Engineer: The target is the LtfC/p132/Gp6 beta-sandwich domain-containing protein from Nocardia: MPIGWRAIRDDIELTRGDFIASRTHPGGALPPGTTAEIVWGTKPSPTTWTATVEGDTVSWLEQQAAVALIPAGTPFVMWIHYPNAETSSTDDYEWVRGVARR

The starting nanobody, numbered sequentially, is: QVQLVETGGGLVQAGGSLRLSCAASGNIDGDLIMGWYRQAPGKQRELVAAIIGGSVSFYADSVQGRFTISRDNAKNAVYLQMNSLTPEDTAVYFCNAIRFPDESIFGGEDYWGQGTQVTVSS

The two are predicted to dock like this:
């Protein structure tokens, strides 16, 4: 896997009502066992939107009722966790940080 | 710009079937997510079905088991097979496409068809 993974700053626009996002991994299929999620800093406790990871695709679909619970300005971190067979654990990366925009 | 053309709507009796089609054209390179929404008079638009990536499908609870979404990537088209229709399925059905033209993870461009009427009579 090419090294050069860097966290980026990007905000999530929530104005369409629901939330649908998808990214295709340019290197092909992701390792089996890869997971990803968006963790919102909501109060009193965080809200997690878990991705679907299939083949080369990481995707989210959250319906309008769930999206409505995230106030504008709420910070988030998007995580990716790769399995690591050499250590029997995961390599964990913060992919994106930002805030909700409305 | 992406243009969406819906076909297949119409009038059908309860228990019947319809197949909706939606084809995308224009600047359609890259990742294109496609799906169907519907809106009945006086109600909010609702997501009916979507295909995300190669094999991920979503269905609203109200249509699970009766509707099937499918995709032909060579034609950039999406289809909605609607079986066992009831009057509650009466709505304008809209094709939706989301295009991701750059490396921005969340900056997808939304495109909508003009809608096709489905009317289910009892």
């Amino acid at each position: 896997m090419p090294i050069g993974w860097r966290a980026i700053r990007d905000d999530i626009e929530l104005t369409r009502g629901d939330f649908i996002a998808s990214r295709t991994h340019p290197g092909g299929a992701l390792p089996p066992g890869t997971t990803a999620e968006i963790v919102w800093g909501t109060k009193p406790s965080p809200t997690t939107w878990t991705a679907t990871v299939e083949g080369d695709t990481v995707s989210w679909l959250e319906q309008q009722a769930a999206v409505a619970l995230i106030p504008a300005g709420t910070p988030f971190v998007m995580w990716i966790h790769y399995p690591n067979a050499e250590t029997s654990s995961t390599d964990d990366y913060e992919w994106v940080r930002g805030v909700a925009r409305r | 710009q992406v243009q969406l053309v819906e076909t297949g709507g119409g009038l059908v009796q309860a228990g019947g079937s319809l197949r909706l089609s939606c084809a995308a054209s224009g600047n359609i390179d890259g990742d294109l997510i496609m799906g169907w929404y519907r809106q009945a008079p006086g109600k909010q638009r609702e997501l009916v079905a979507a295909i995300i990536g190669g094999s991920v499908s979503f269905y609203a609870d109200s249509v699970q088991g009766r509707f099937t979404i499918s995709r032909d990537n060579a034609k950039n088209a999406v289809y909605l097979q609607m079986n066992s229709l009831t009057p509650e399925d009466t709505a304008v059905y809209f094709c939706n496409a989301i295009r991701f033209p750059d490396e921005s993870i969340f900056g997808g461009e939304d495109y909508w068809g003009q809608g096709t009427q489905v009317t289910v009579s009892s």

Analyst: All structures and binding outcomes here are computed predictions, not measurements.

Engineer: What does p.Asp31Tyr/p.Ile105His do to the binder?

Analyst: Predicted affinity falls sharply. In the parent, Asp31 hydrogen-bonds to target Thr24, and Ile105 rests against target Ile8, Arg23 and Trp95. The variant cannot be placed reliably, so disrupting either site could be responsible.

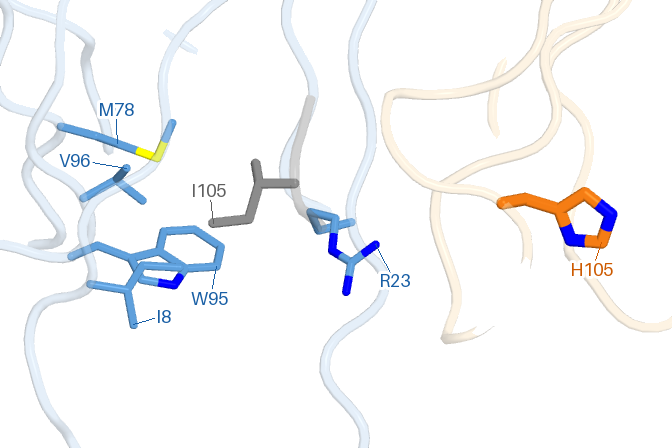
p.Ile105His overlaid on the parent's pose near target Ile8, Arg23 and Trp95, with the old side chain gray, the new orange and target residues blue. Each close-up shows one of several predicted models, with close polar atoms joined by dashes; the text follows the consensus of the predictions, so the two can differ.

Engineer: How about p.Ala50Thr/p.Ser55Thr in CDR2?

Analyst: It scores far below the parent. Ala50 grazes target Leu61, and Ser55 hydrogen-bonds to target Glu54. Branched threonines may fit poorly, but no dependable pose emerges to show it.

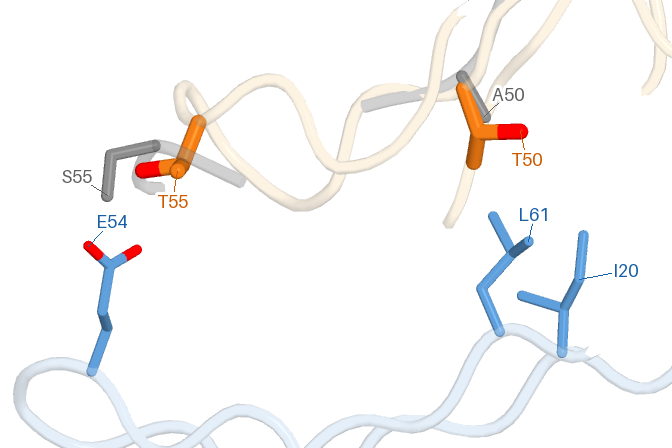
p.Ala50Thr/p.Ser55Thr overlaid on the parent's pose near target Ile20, Glu54 and Leu61.

Engineer: And p.Ile52Val/p.Phe106Tyr?

Analyst: The calculation disfavors it. The shorter Val52 keeps target Leu61 but loses Ile20. In CDR3, Tyr106 gains a hydrogen bond to target Asp10 but loses Phe76. Lost hydrophobic packing may outweigh the new contacts.

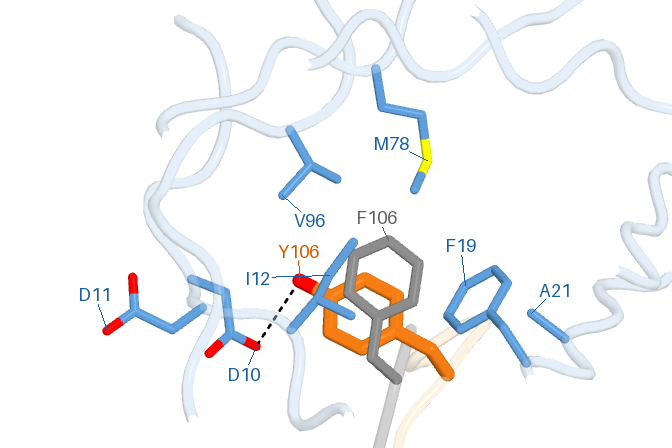
p.Phe106Tyr among target Asp10, Ile12, Phe19 and Met78.

Engineer: What happens with p.Asp102Trp/p.Ile105Arg?

Analyst: It is predicted to be severely damaging. Asp102 has no consistent partner, while Ile105 lies by target Ile8, Arg23 and Trp95. An arginine there might repel Arg23, though without a credible pose that is conjecture.

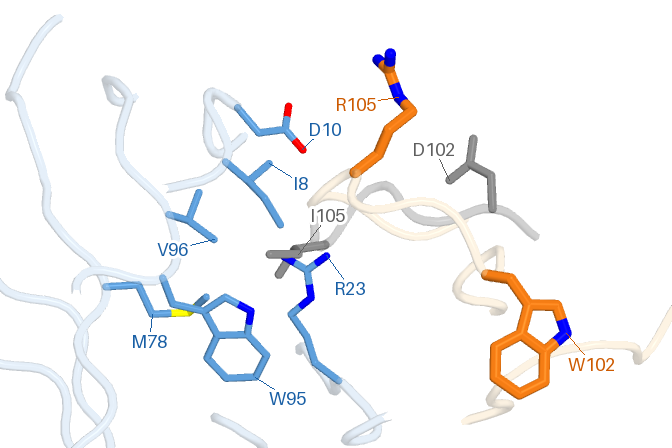
p.Asp102Trp/p.Ile105Arg with target Ile8, Arg23 and Trp95.

Engineer: How does p.Val56Ala/p.Ser104Gln fare?

Analyst: Predicted affinity rises, making this the parent. Val56 only brushes the target, whereas Ala56 hydrogen-bonds through its backbone to target Glu54. Gln104 gives up serine's bonds to target Asp10 and Arg23, but binder Asp31, Gly53 and Asn96 gain bonds to target Thr24, Ser59 and Arg16, respectively. The benefit may come from the interface settling differently.

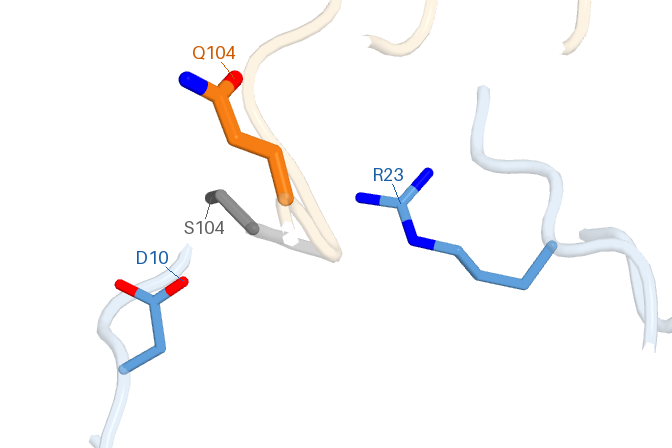
p.Ser104Gln beside target Asp10 and Arg23.

Engineer: What about p.Gly54Pro/p.Ala56Thr?

Analyst: The pair is expected to enhance affinity and is carried forward. Pro54 presses against target Glu54, which glycine hardly reaches. Thr56 keeps the backbone bond to Glu54, adds a side-chain bond and contacts target Thr52. The backbone bond to target Ser59 passes from binder Gly53 to Ile52. Proline may steady the loop while threonine's hydroxyl suits the carboxylate.

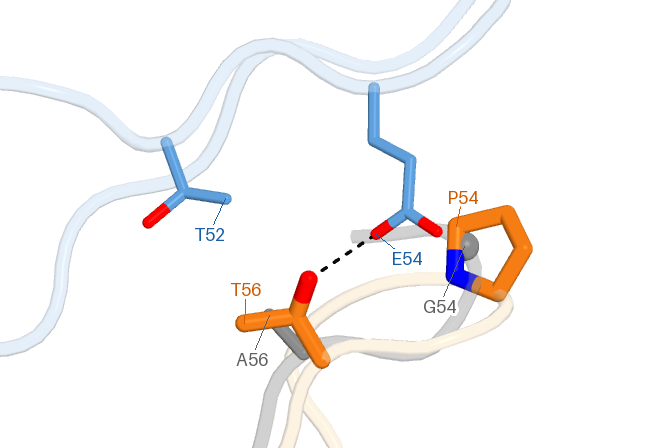
p.Gly54Pro/p.Ala56Thr beside target Thr52 and Glu54.

Engineer: And p.Ile105Leu/p.Phe106Tyr?

Analyst: It scores about level, so the parent stays. Ile105 now makes only glancing contacts, while Leu105 nestles against target Ala21 through Arg23, Trp60, Met78 and Trp95. Tyr106 bonds to target Asp10 and Asp11 but loses Phe76 and Val96. Gains and losses may cancel.

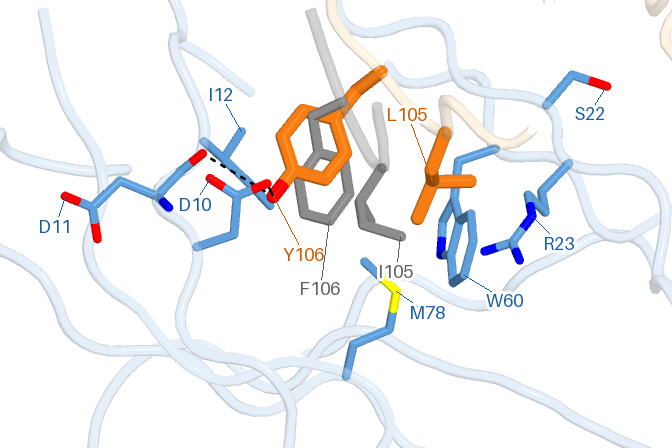
p.Ile105Leu/p.Phe106Tyr with target Asp10, Asp11, Ser22 and Trp60.

Engineer: What comes of p.Ala50Pro/p.Asn96Asp?

Analyst: It is strongly disfavored by the calculation. Ala50 skims target Leu61, and Asn96 hydrogen-bonds to target Arg16. Aspartate could in principle pair with that arginine, while proline might distort the binder's strand, but no trustworthy pose separates their effects.

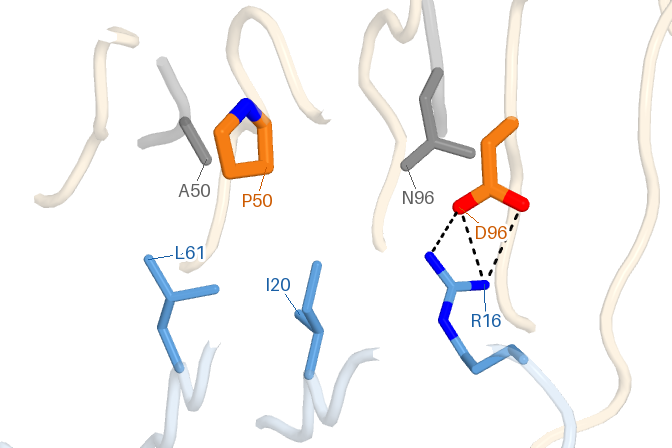
p.Ala50Pro/p.Asn96Asp with target Arg16, Ile20 and Leu61.

Engineer: How about p.Gly53Ala/p.Ile105Phe?

Analyst: This variant scores above the parent and replaces it. Ala53 makes fuller contact with target Glu54, and Phe105 lies snugly against target Ile8, Arg23, Trp95 and Val96, which isoleucine only brushes. Both plausibly fill spare space, and neither can take sole credit.

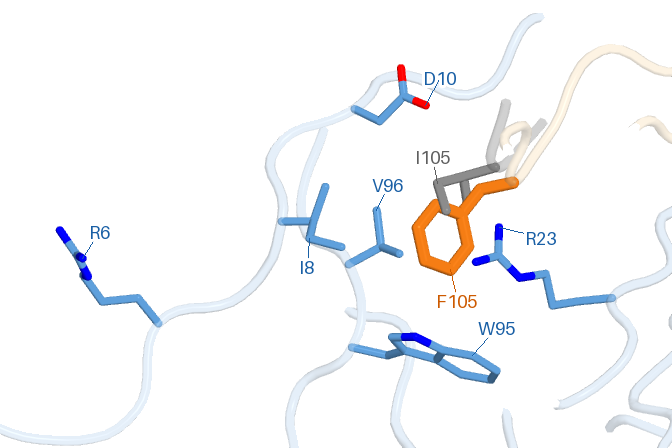
p.Ile105Phe among target Ile8, Arg23, Trp95 and Val96.

Engineer: What does p.Glu103Arg/p.Phe105Leu do?

Analyst: It is predicted to be tolerated, without displacing the parent. Arg103 loses glutamate's faint contact with target Arg23. Leu105 retains target Ile8, Arg23 and Trp95, suggesting that this patch does not require an aromatic ring.

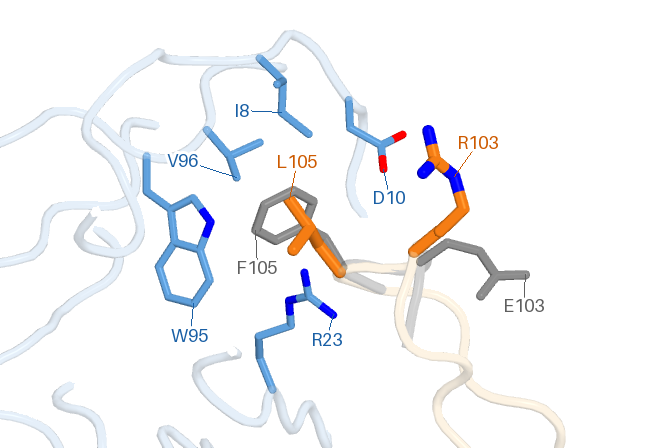
p.Glu103Arg/p.Phe105Leu with target Ile8, Arg23 and Trp95.

Engineer: And p.Asp31Leu/p.Pro54Asn?

Analyst: Predicted affinity falls steeply. Leu31 loses both of aspartate's hydrogen bonds to target Thr24, and Asn54 trades proline's packing against target Glu54 for a backbone bond. Binder Ile98 also loses target Arg16. New contacts elsewhere apparently do not compensate.

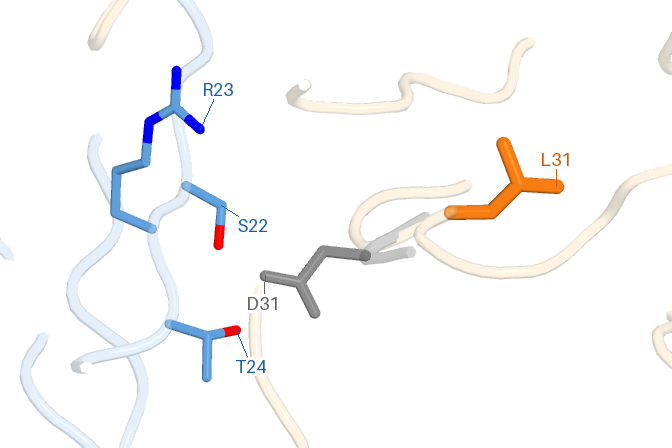
p.Asp31Leu beside target Ser22, Arg23 and Thr24.

Engineer: What about p.Asp31Ala/p.Pro54Asp at the same positions?

Analyst: That is expected to reduce affinity. Ala31 also forfeits the bonds to target Thr24, Asp54 scarcely meets the similarly charged target Glu54, and binder Phe105 loses target Ile8. Both variants suggest that Asp31 and Pro54 help, without isolating either.

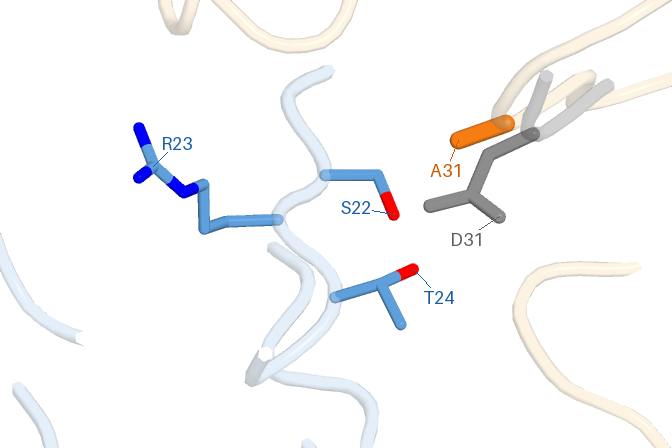
p.Asp31Ala beside target Ser22, Arg23 and Thr24.

Engineer: How does p.Ala53Gly/p.Phe100Trp compare?

Analyst: It scores below the parent. Gly53 loosens the contact with target Glu54. Trp100 keeps target Ile20 and Ala21 but exchanges Ser22 for Arg23. Either the missing methyl or the larger ring could be the cause.

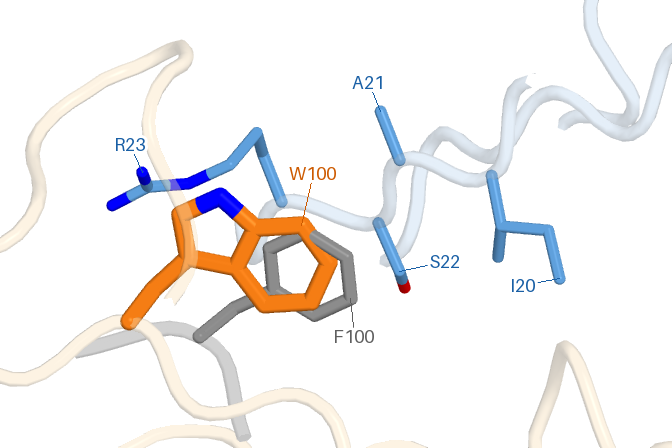
p.Phe100Trp along target Ile20 through Arg23.

Engineer: And p.Ser55Asp/p.Ile98Leu?

Analyst: Predicted affinity is essentially unchanged, and the parent stays. Leu98 preserves contact with target Arg16 and Ile20. Asp55 keeps the backbone bond to target Glu54 but replaces serine's side-chain bond with a nearby like charge, and binder Pro54 loses its packing. The contacts do not explain why this costs so little.

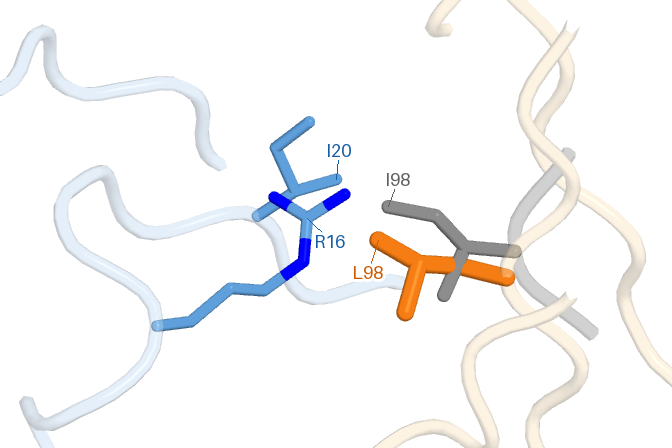
p.Ile98Leu beside target Arg16 and Ile20.

Engineer: What happens with p.Ile52Leu/p.Phe58His?

Analyst: The pair is predicted to be damaging. Leu52 still touches target Leu61 but loses the backbone bond to Ser59, and binder Phe100 loses target Ile20. His58 retains target Leu61 and Gln63, even adding a bond to Gln63, apparently too little to compensate.

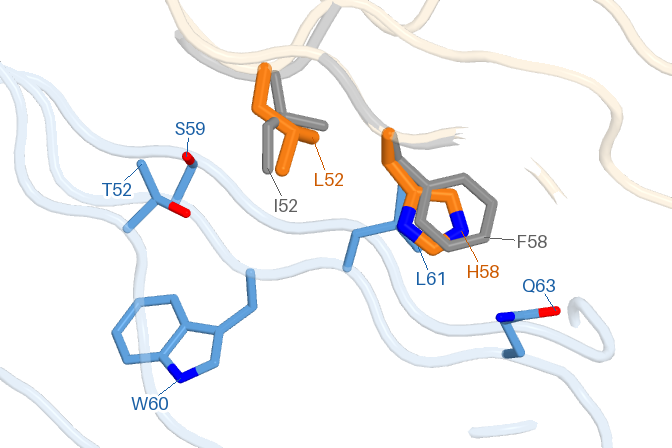
p.Ile52Leu/p.Phe58His with target Ser59, Leu61 and Gln63.

Engineer: How about p.Ile98Leu/p.Phe100Arg?

Analyst: Predicted affinity falls. Arg100 hydrogen-bonds to target Ser22 but abandons Ile20 and Ala21. Leu98 loses target Arg16, and binder Asp31 loses one bond to target Thr24. Since Leu98 is tolerated alongside Asp55, removing the hydrophobic ring is the likelier cause.

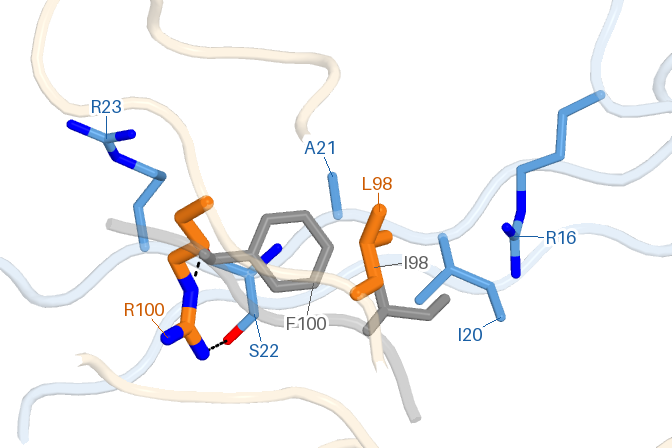
p.Ile98Leu/p.Phe100Arg with target Arg16, Ile20, Ala21 and Ser22.

Engineer: What does p.Ile52Leu/p.Ala53Pro give?

Analyst: The calculation disfavors it. Leu52 again lacks the backbone bond to target Ser59, and Pro53 contacts target Ser22 and Thr57 instead of Glu54. Binder Asp31, Ser55 and Phe100 each lose an interaction too, suggesting a disturbance that spreads beyond CDR2.

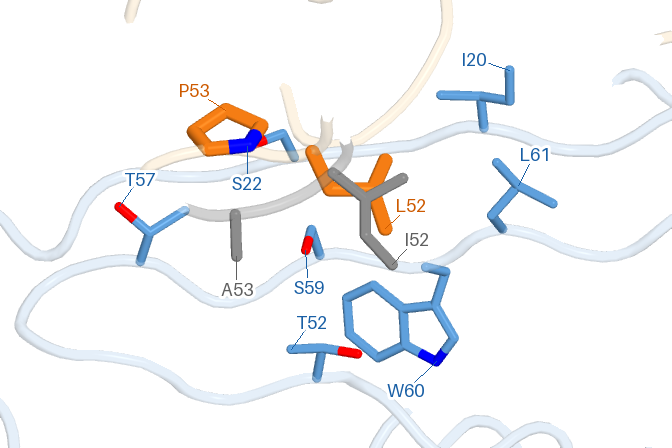
p.Ile52Leu/p.Ala53Pro with target Ser22, Thr57, Ser59 and Leu61.

Engineer: And p.Ile33Val/p.Phe105Ile?

Analyst: It scores about even with the parent, which is retained. Val33 keeps target Ile20 but loses Ser22, and Ile105 only skims the patch around target Trp95 and Val96. The sparser contacts leave that tolerance unexplained.

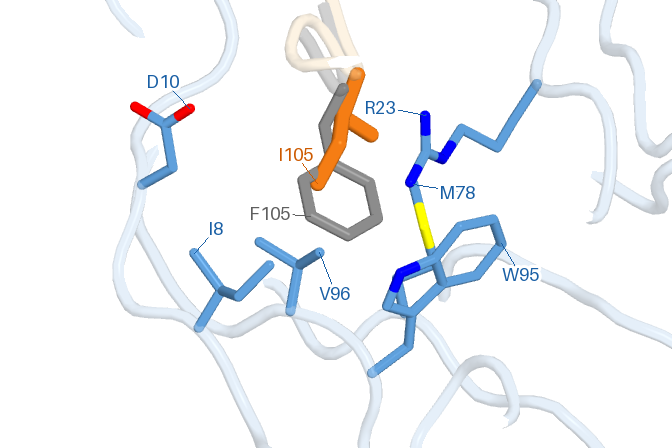
p.Phe105Ile among target Ile8, Arg23, Trp95 and Val96.

Engineer: Which design is best overall?

Analyst: The one carrying p.Gly53Ala/p.Gly54Pro/p.Val56Thr/p.Ser104Gln/p.Ile105Phe, which scores far above the start and has a confidently predicted interface: QVQLVETGGGLVQAGGSLRLSCAASGNIDGDLIMGWYRQAPGKQRELVAAIIAPSTSFYADSVQGRFTISRDNAKNAVYLQMNSLTPEDTAVYFCNAIRFPDEQFFGGEDYWGQGTQVTVSS

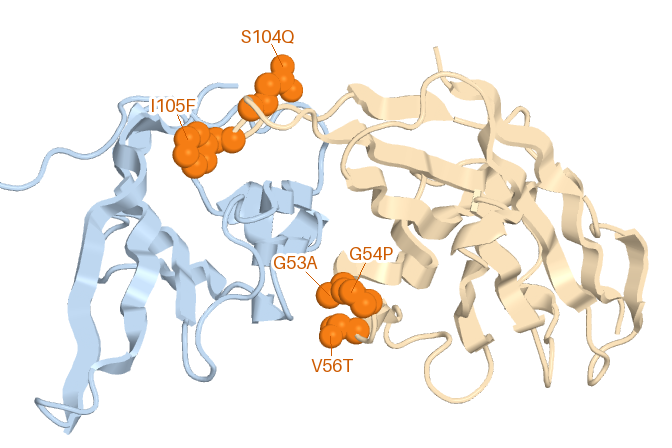
The final complex, with the target pale blue, the binder pale orange and side chains that differ from the start as orange spheres.

Engineer: What does this target want from a binder?

Analyst: The predictions favor hydrophobic CDR3 side chains: Phe100 along target Ile20 through Ser22, Phe106 against target Ile12, Phe19, Phe76 and Met78, and a nonpolar residue at 105 near target Trp95, where phenylalanine, leucine and isoleucine all serve. In CDR2, they favor compact Ala53 and Pro54 with hydroxyl-bearing Ser55 and Thr56 around target Glu54, although Asp55 is tolerated. Binder Ile52 and Phe58 cover target Leu61.

Polar contacts complete the modelled interface. Binder Asp31 bonds to target Thr24, while binder Tyr37, Asn96 and Asp110 engage target Arg16, though Tyr37 and Asp110 are never varied.

The predictions disfavor variants that remove Asp31, put histidine or arginine at 105, replace Phe100 or Ile52, or place threonine or proline at 50. Because every substitution comes paired with another, these preferences remain inferences at the level of single positions.